# A nanobody against a U-box protein

How do you get hold of a protein surface made mostly of loops? This site mixes greasy side chains with exposed backbone and charges of both signs, so a binder has to cover the nonpolar parts without stranding a polar group away from water. Our target is a U-box domain-containing protein from Emiliania huxleyi, and our binder is a nanobody.

Here is the target: MAVQAEERRAAEAQGPSAAAEAPAAREEEPPADFICPITTELMIDPVMAADGHAYERTAMERWLATKSTSPMTGEALEHTFLSTIHVLRRQIREWQQARA

And here is the starting design: EVQLVESGGGLVQPGGSLRLSCAASGRGSRLALMAWYRQAPGKGRELVAGITLFGLTNYADSVKGRFTISRDNAKNTLYLQMNSLRPEDTAVYYCAAARELPPPEEWSRPEEYDYWGQGTLVTVSS

A model of the two together, with the target as the first chain:
């Protein structure tokens, strides 16, 4: 009886009733390409900056409000335009749905 | 909540080497910036080196060429290889981390860091 409780910490059963059956919201490492370098969170609205790297739009807008350097390289950016990366947004969403 | 635990400090002769480690643990956080600070007796904390999640580094002038910062993102571990140690490198070395990346000129500001370790003592003495 008590042994079941300790074992269940490692593999809380959802059964056949077991633990493994649902791809529940577990802490899984997202691919590095899906992570914003500024916030370190999964991007929802990934944008391309002048340095060719992807960032979360709101984070990069905040960055550019006071800075004109690349978060990835430290070098000056040639411009401040941000372009939505539609394929990356779809890939991130698909990754989220697969783990949901 | 992230916890930082340093190790690897000790007593070493001038010209010697040490490697410091900082293990980060805790759920759900990547650390955009990790850094080593040091505090010599009677002085304030100062930045030694910092490294971003994606490998951009910066070093204090006093350690350039002698110290190398690195991180293993899979193990969530920060390292500092210290070579050619001098008596003035004697200090308590602290691991620090920030969840969101500050601009590079702010890496030397302790208030920009969300998490701090308890420190590991490095003594360089004959």
């Amino acid at each position: 009886m008590a042994v079941q409780a300790e074992e269940r910490r490692a593999a809380e059963a959802q059964g056949p009733s077991a633990a493994a059956e649902a791809p529940a919201a577990r802490e899984e490492e997202p691919p590095a390409d899906f992570i914003c370098p500024i916030t370190t969170e999964l991007m929802i609205d990934p944008v391309m900056a002048a340095d060719g790297h992807a960032y979360e739009r709101t984070a990069m807008e905040r960055w550019l409000a006071t800075k004109s350097t690349s978060p990835m390289t430290g070098e000056a950016l040639e411009h401040t335009f941000l372009s939505t990366i539609h394929v990356l947004r779809r890939q991130i969403r698909e990754w989220q749905q697969a783990r949901a | 909540e992230v916890q930082l635990v340093e190790s690897g400090g000790g007593l070493v002769q001038p010209g010697g080497s040490l490697r410091l480690s900082c293990a980060a643990s805790g759920r759900g956080s990547r650390l955009a910036l990790m850094a080593w600070y040091r505090q010599a007796p009677g002085k304030g904390r100062e930045l030694v080196a910092g490294i971003t999640l994606f490998g951009l580094t910066n070093y204090a002038d006093s350690v350039k060429g002698r110290f190398t910062i690195s991180r293993d993102n899979a193990k969530n571990t920060l390292y500092l290889q210290m070579n050619s140690l001098r008596p003035e490198d004697t200090a308590v070395y602290y691991c620090a981390a920030a969840r969101e990346l500050p601009p590079p000129e702010e890496w030397s500001r302790p208030e920009e860091y969300d998490y701090w370790g308890q420190g590991t003592l490095v003594t360089v003495s004959s």

Numbering is sequential along each chain, with no antibody scheme. Every structure and binding effect I describe is computed rather than measured.

At the start, all three binding loops touch the target. In CDR1, R27 meets target E27, while R30 reaches target E29, I35 and T40. In CDR2, F54 and L56 cover target P37, M72 and T73. CDR3 runs from R99, beside target T40 and E41, across target I38 and W63 to E105, which pairs with target K67. Each round makes replacements in the best design so far, which I call the working design.

## Around target P37, T40 and W63

We begin with G28H and F54M. When they are applied, contact with the target should weaken. Binder F54 lies against target P37 and M72, whereas methionine keeps only M72. H28 loses the glycine's faint touch on target E27, and binder P103 leaves target W63. Lost packing is a plausible cause, though either replacement could be responsible. We keep neither.

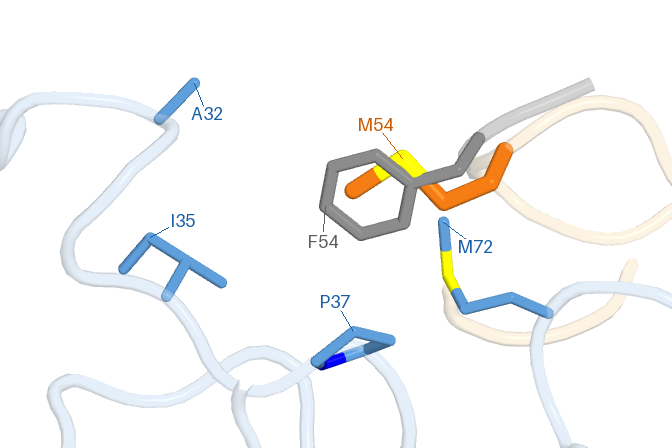
Here is F54M near target P37 and M72, with the old side chain gray, the new one orange and target residues blue. The close-ups each come from a single predicted structure, whose polar contacts are dashed; some don't hold up in repeat predictions, and the text doesn't count them.

Next is P102I, and it seems from the prediction that this variant binds more strongly than the working design. Proline and isoleucine both only graze target W63. Meanwhile binder R99 loses its bonds to target T40 and E41, and binder E100 comes off target I38. The contacts don't explain the gain, but P102I goes forward.

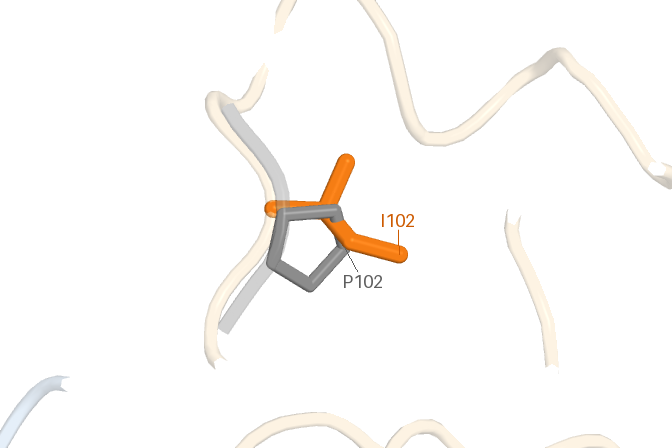
This is P102I, with no target residue close enough to draw.

Carrying F54L and L56F, the binder is predicted to bind worse than the working design. L54 still covers target P37 and M72, F56 adds target M72 to the existing T73 contact, and binder P104 settles on target W63. More contacts, then, need not mean a better fit. We leave this pair behind.

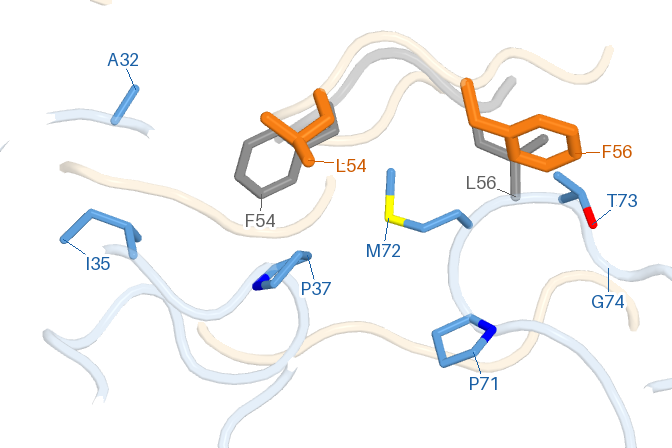
F54L and L56F appear with target P37, M72 and T73.

So here's the deal with the L53H variant: it is expected to bind about the same. Leucine hardly reaches target T40, while histidine rests on T40 and P37 and hydrogen-bonds to the P37 backbone. But binder L56 loses target T73, which may cancel the benefit. L53 stays.

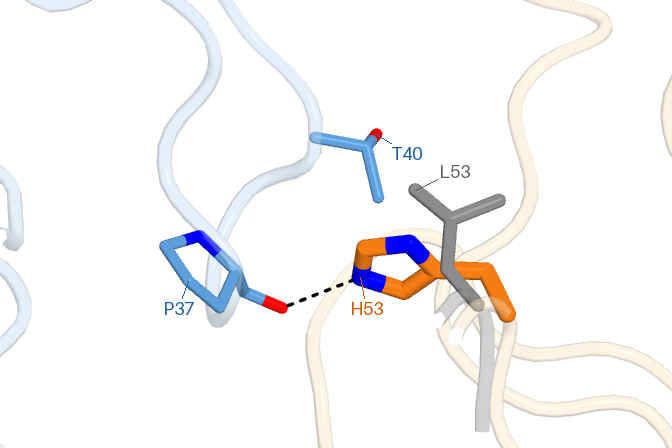
L53H is shown beside target P37 and T40.

With L31K and R99Y, this binder is predicted to grip the target far worse. Before and after, position 31 only skims target T40, and position 99 skims target I38, T39 and T40. The whole binder shifts, however, and its R30 stops packing against target I35 and T40. Perhaps the new side chains disturb how the loops sit. Both are dropped.

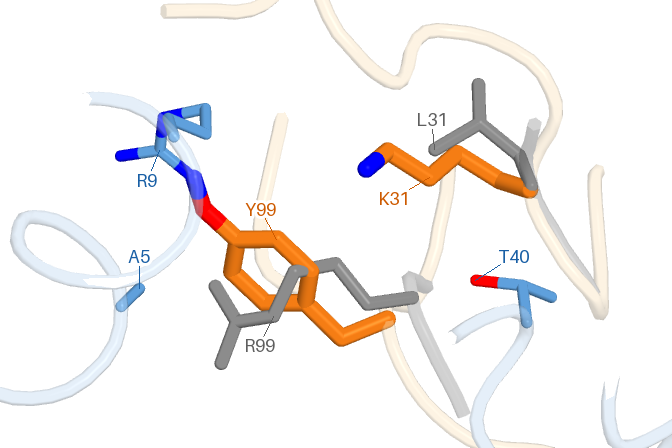
R99Y and L31K appear with target A5, R9 and T40, the old binder laid onto the new pose.

## CDR3 and its neighbours

When L101W is applied, contact with the target should weaken sharply. Binder L101 nestles among target I38, W63 and P71, and its backbone hydrogen-bonds to that of I38. With tryptophan, the binder can no longer be placed reliably. I infer that the double ring is too big for this hollow. We keep leucine.

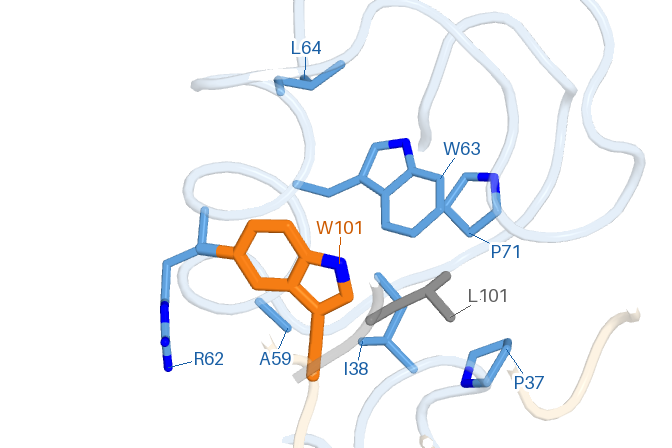
L101W is shown among target I38, W63 and P71.

Now A98G with E105D. It seems that this variant, as modelled, binds more strongly than the working design. Position 98 has no lasting target contact either way. E105 has none by this stage, but the shorter aspartate makes a salt bridge to target K67, and binder R99 regains its backbone hydrogen bond to target T40. The charge pair may help, or glycine may let the loop settle. Both go forward.

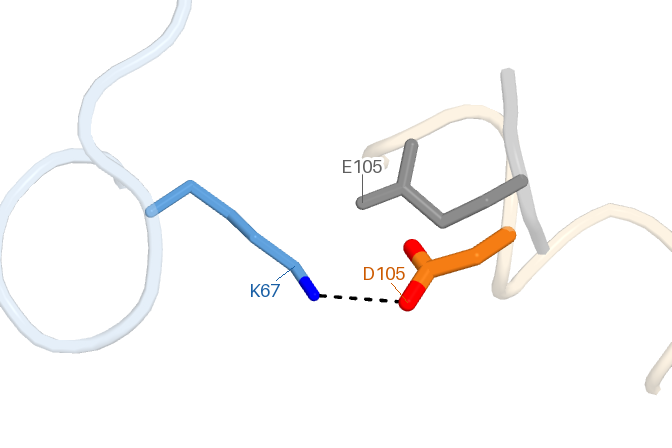
Here is E105D with target K67.

Carrying R30K and P104I, the binder is expected to bind better than the working design. R30 leans on target I35 and T40 and hydrogen-bonds to the T40 backbone; lysine trades all that for a salt bridge to target E29. I104 just brushes target G74, where proline has no steady partner, and binder R99 loses its T40 bond again. The new charge pair is a possible explanation, but this round doesn't isolate it. Both replacements join the working design.

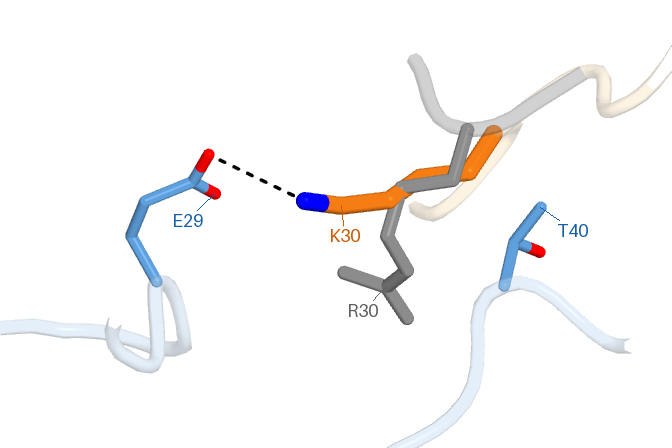
R30K appears with target E29 and T40, the old binder laid onto the new pose.

Here's the deal with G55R plus D105L: predicted binding is far worse. Position 55 makes no stable contact as glycine or arginine, while leucine at 105 gives up the salt bridge to target K67. That loss is an obvious suspect, although removing a glycine could also strain CDR2. Neither is kept.

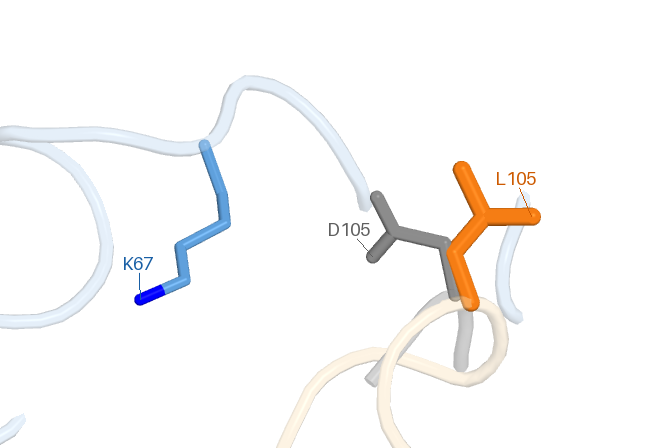
This view shows D105L and target K67.

With T52V and L101F, the modelled binder grips the target far worse. T52 has no steady contact to lose, but L101 holds target I38, W63 and P71, and the variant finds no dependable binding position. This echoes the tryptophan result and suggests another ring that won't fit, though T52V may contribute. We discard both.

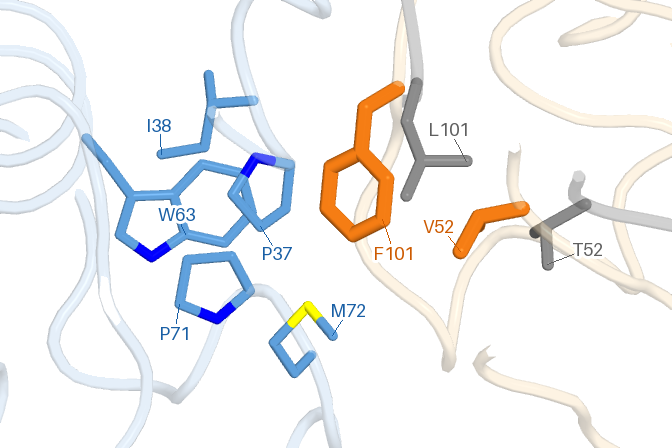
L101F and T52V appear with target I38, W63, P71 and M72.

When G55E and L101N are applied, the hold on the target should weaken. Position 55 again stays out of contact. Asparagine keeps leucine's backbone bond to target I38 and its packing with I38 and W63, but exchanges packing on target P71 for a hydrogen bond to its backbone. A polar amide probably suits this greasy spot less well, though G55E may share the cost. Neither goes forward.

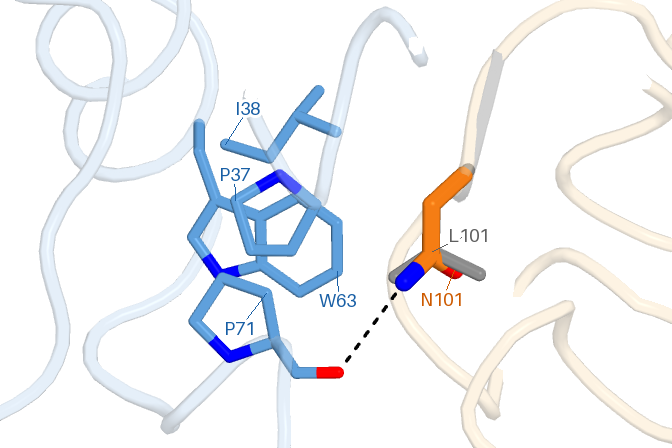
L101N is shown with target P37, I38, W63 and P71.

It seems that the I104V variant has about the same computed binding strength as the working design. Isoleucine's glancing contact with target G74 disappears with valine, so it probably contributes little. I104 stays.

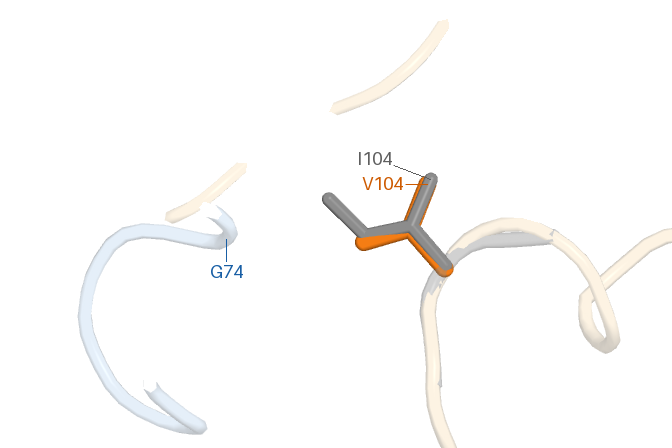
Here is I104V with target G74.

Carrying G55K and D105G, the binder is predicted to bind worse than the working design. Lysine at 55 finds no steady partner, just like the glycine it replaces, and G105 cannot pair with target K67. Again the missing charge is a likely cause, tangled with a change at 55. We keep neither.

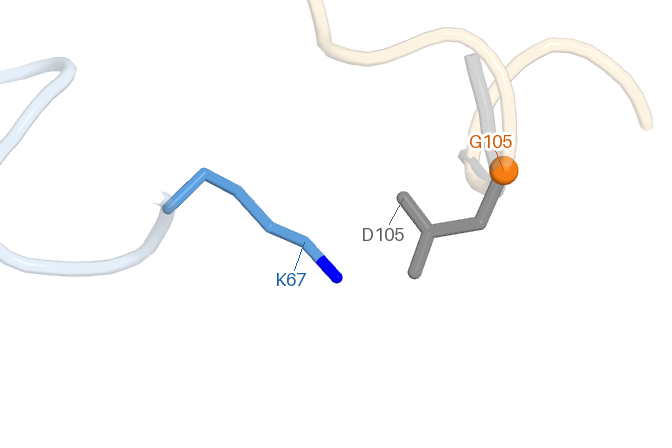
D105G is drawn with target K67.

## The CDR2 patch and the charged rim

The deal with F54V is that it should bind the target worse. Phenylalanine spans target P37 and M72, but valine reaches only M72, and binder K30 loses its salt bridge to target E29. This replacement comes alone, so position 54 itself matters, and valine looks too short. F54 stays.

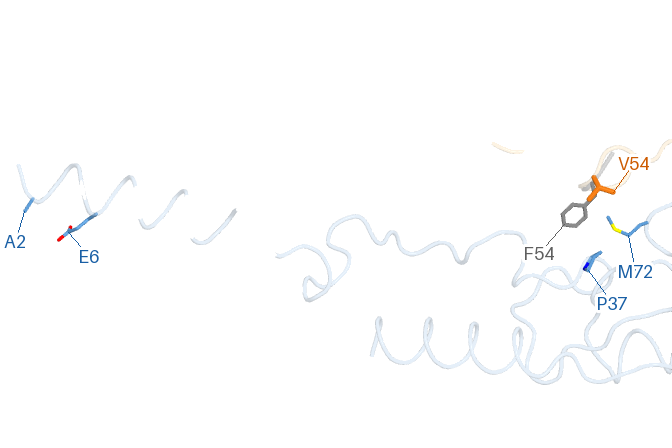
F54V appears with target P37 and M72.

With K30R and E100I, this binder is expected to grip about the same. Arginine keeps the salt bridge to target E29, and adds packing on target T40 and a hydrogen bond to its backbone. Isoleucine gives up E100's contact with target T39 and salt bridge to target R62, resting on target I38 instead. Gains and losses may balance, and the working design stands.

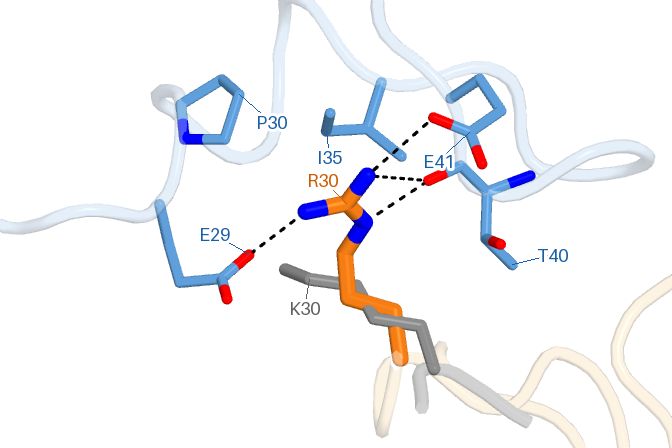
K30R is shown near target E29, I35 and T40.

When F54W is applied, contact with the target should persist essentially unchanged. Both rings lie against target P37 and M72, so there appears to be room for a larger aromatic group, but no reward. We stay with phenylalanine.

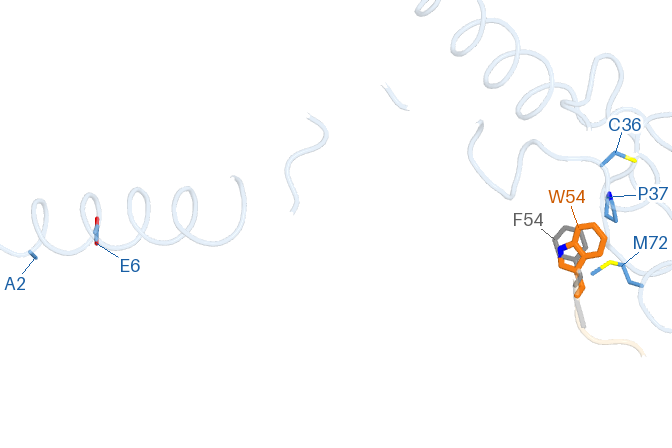
Here is F54W beside target P37 and M72.

It seems from the modelling that the L56I variant binds less strongly than the working design. Leucine sits against target T73, while isoleucine meets target M72 instead. The two are the same size, so shape is the likely issue: isoleucine branches closer to the backbone. Leucine remains.

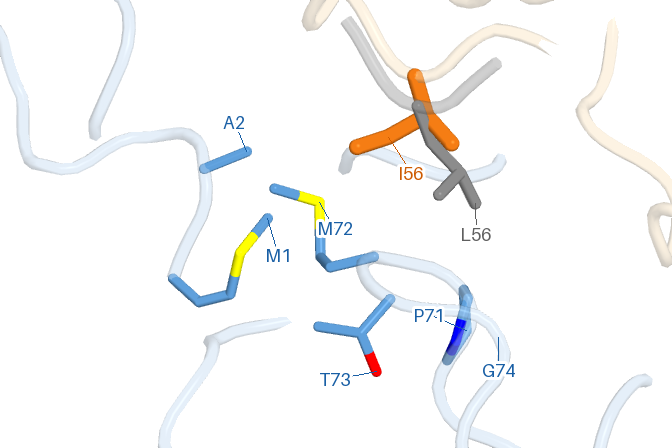
L56I appears with target M72 and T73.

Carrying L56Y, the binder is computed to bind worse than the working design. Tyrosine keeps the contact with target T73, adds target M72 and hydrogen-bonds to the T73 backbone. Those contacts don't account for the loss, though the earlier pair containing L56F also hints that rings fit poorly here. We set it aside.

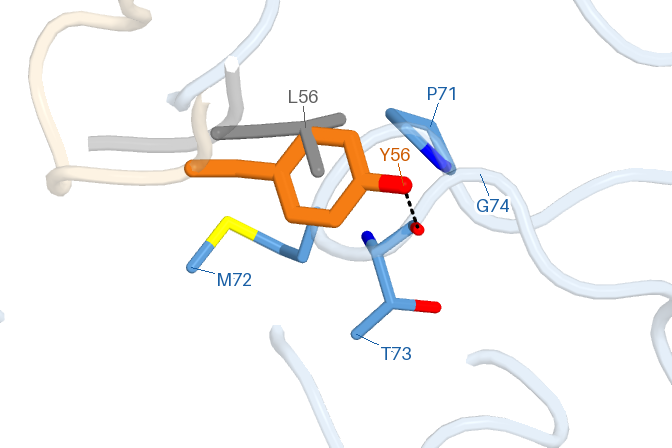
L56Y is shown with target P71, M72, T73 and G74.

And here's the deal with F54M plus D105N: it is predicted to bind far worse. This time methionine retains both of phenylalanine's partners, target P37 and M72. Asparagine resembles aspartate in shape but lacks its charge, and the salt bridge to target K67 goes. Losing the charge and losing the flat ring may both count. Neither replacement is kept.

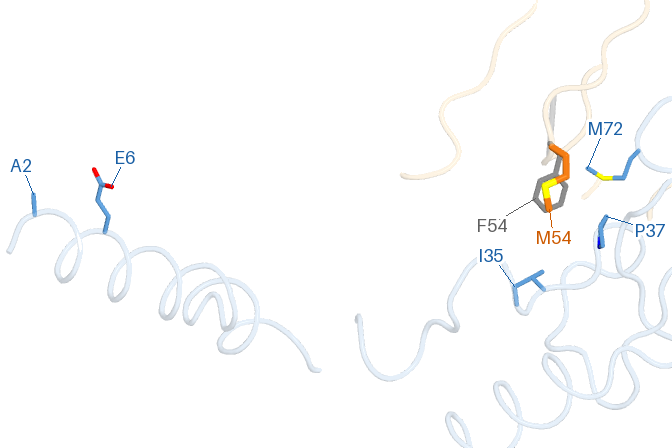
F54M is drawn with target I35, P37 and M72.

## The whole interface

The best design overall carries R30K, A98G, P102I, P104I and E105D. It is predicted to bind far better than the start, and its modelled interface is a confident one.

Here is its sequence: EVQLVESGGGLVQPGGSLRLSCAASGRGSKLALMAWYRQAPGKGRELVAGITLFGLTNYADSVKGRFTISRDNAKNTLYLQMNSLRPEDTAVYYCAAGRELIPIDEWSRPEEYDYWGQGTLVTVSS

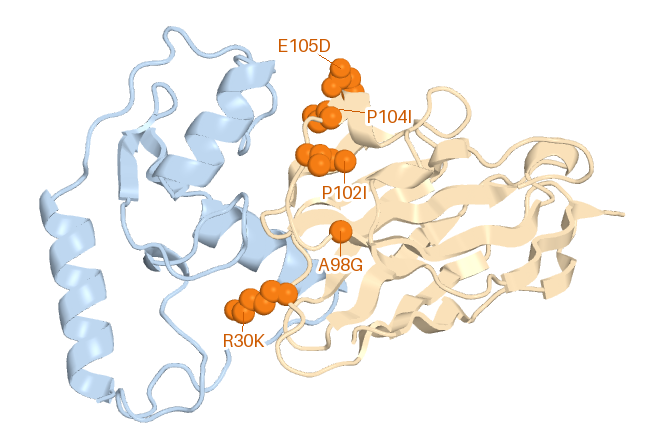
The whole final complex has the target pale blue, the binder pale orange and side chains that differ from the start as orange spheres.

So what does this target want? At the centre, the predictions favor leucine at binder position 101, fitted among target I38, W63 and P71 and bonded backbone to backbone with I38. Next to it, binder P103 rests on target W63 and K67. In CDR2 they favor phenylalanine or tryptophan at 54, across target P37 and M72, and leucine at 56, against target T73. They also prefer isoleucine to proline at binder 102, for reasons the contacts don't reveal.

Around that core, the favored design matches charges: binder D105 with target K67, binder K30 with target E29, and binder E100 with target R62. The case for D105 is the most consistent, though it rests on paired replacements, while E100 can give way to isoleucine when arginine comes in at 30.

The predictions argue against valine at binder 54 and isoleucine or tyrosine at 56. With less certainty, because other replacements come along, they also argue against a ring or a polar amide at 101, methionine or leucine at 54, an uncharged residue at 105, replacing G55, and combining L31K with R99Y.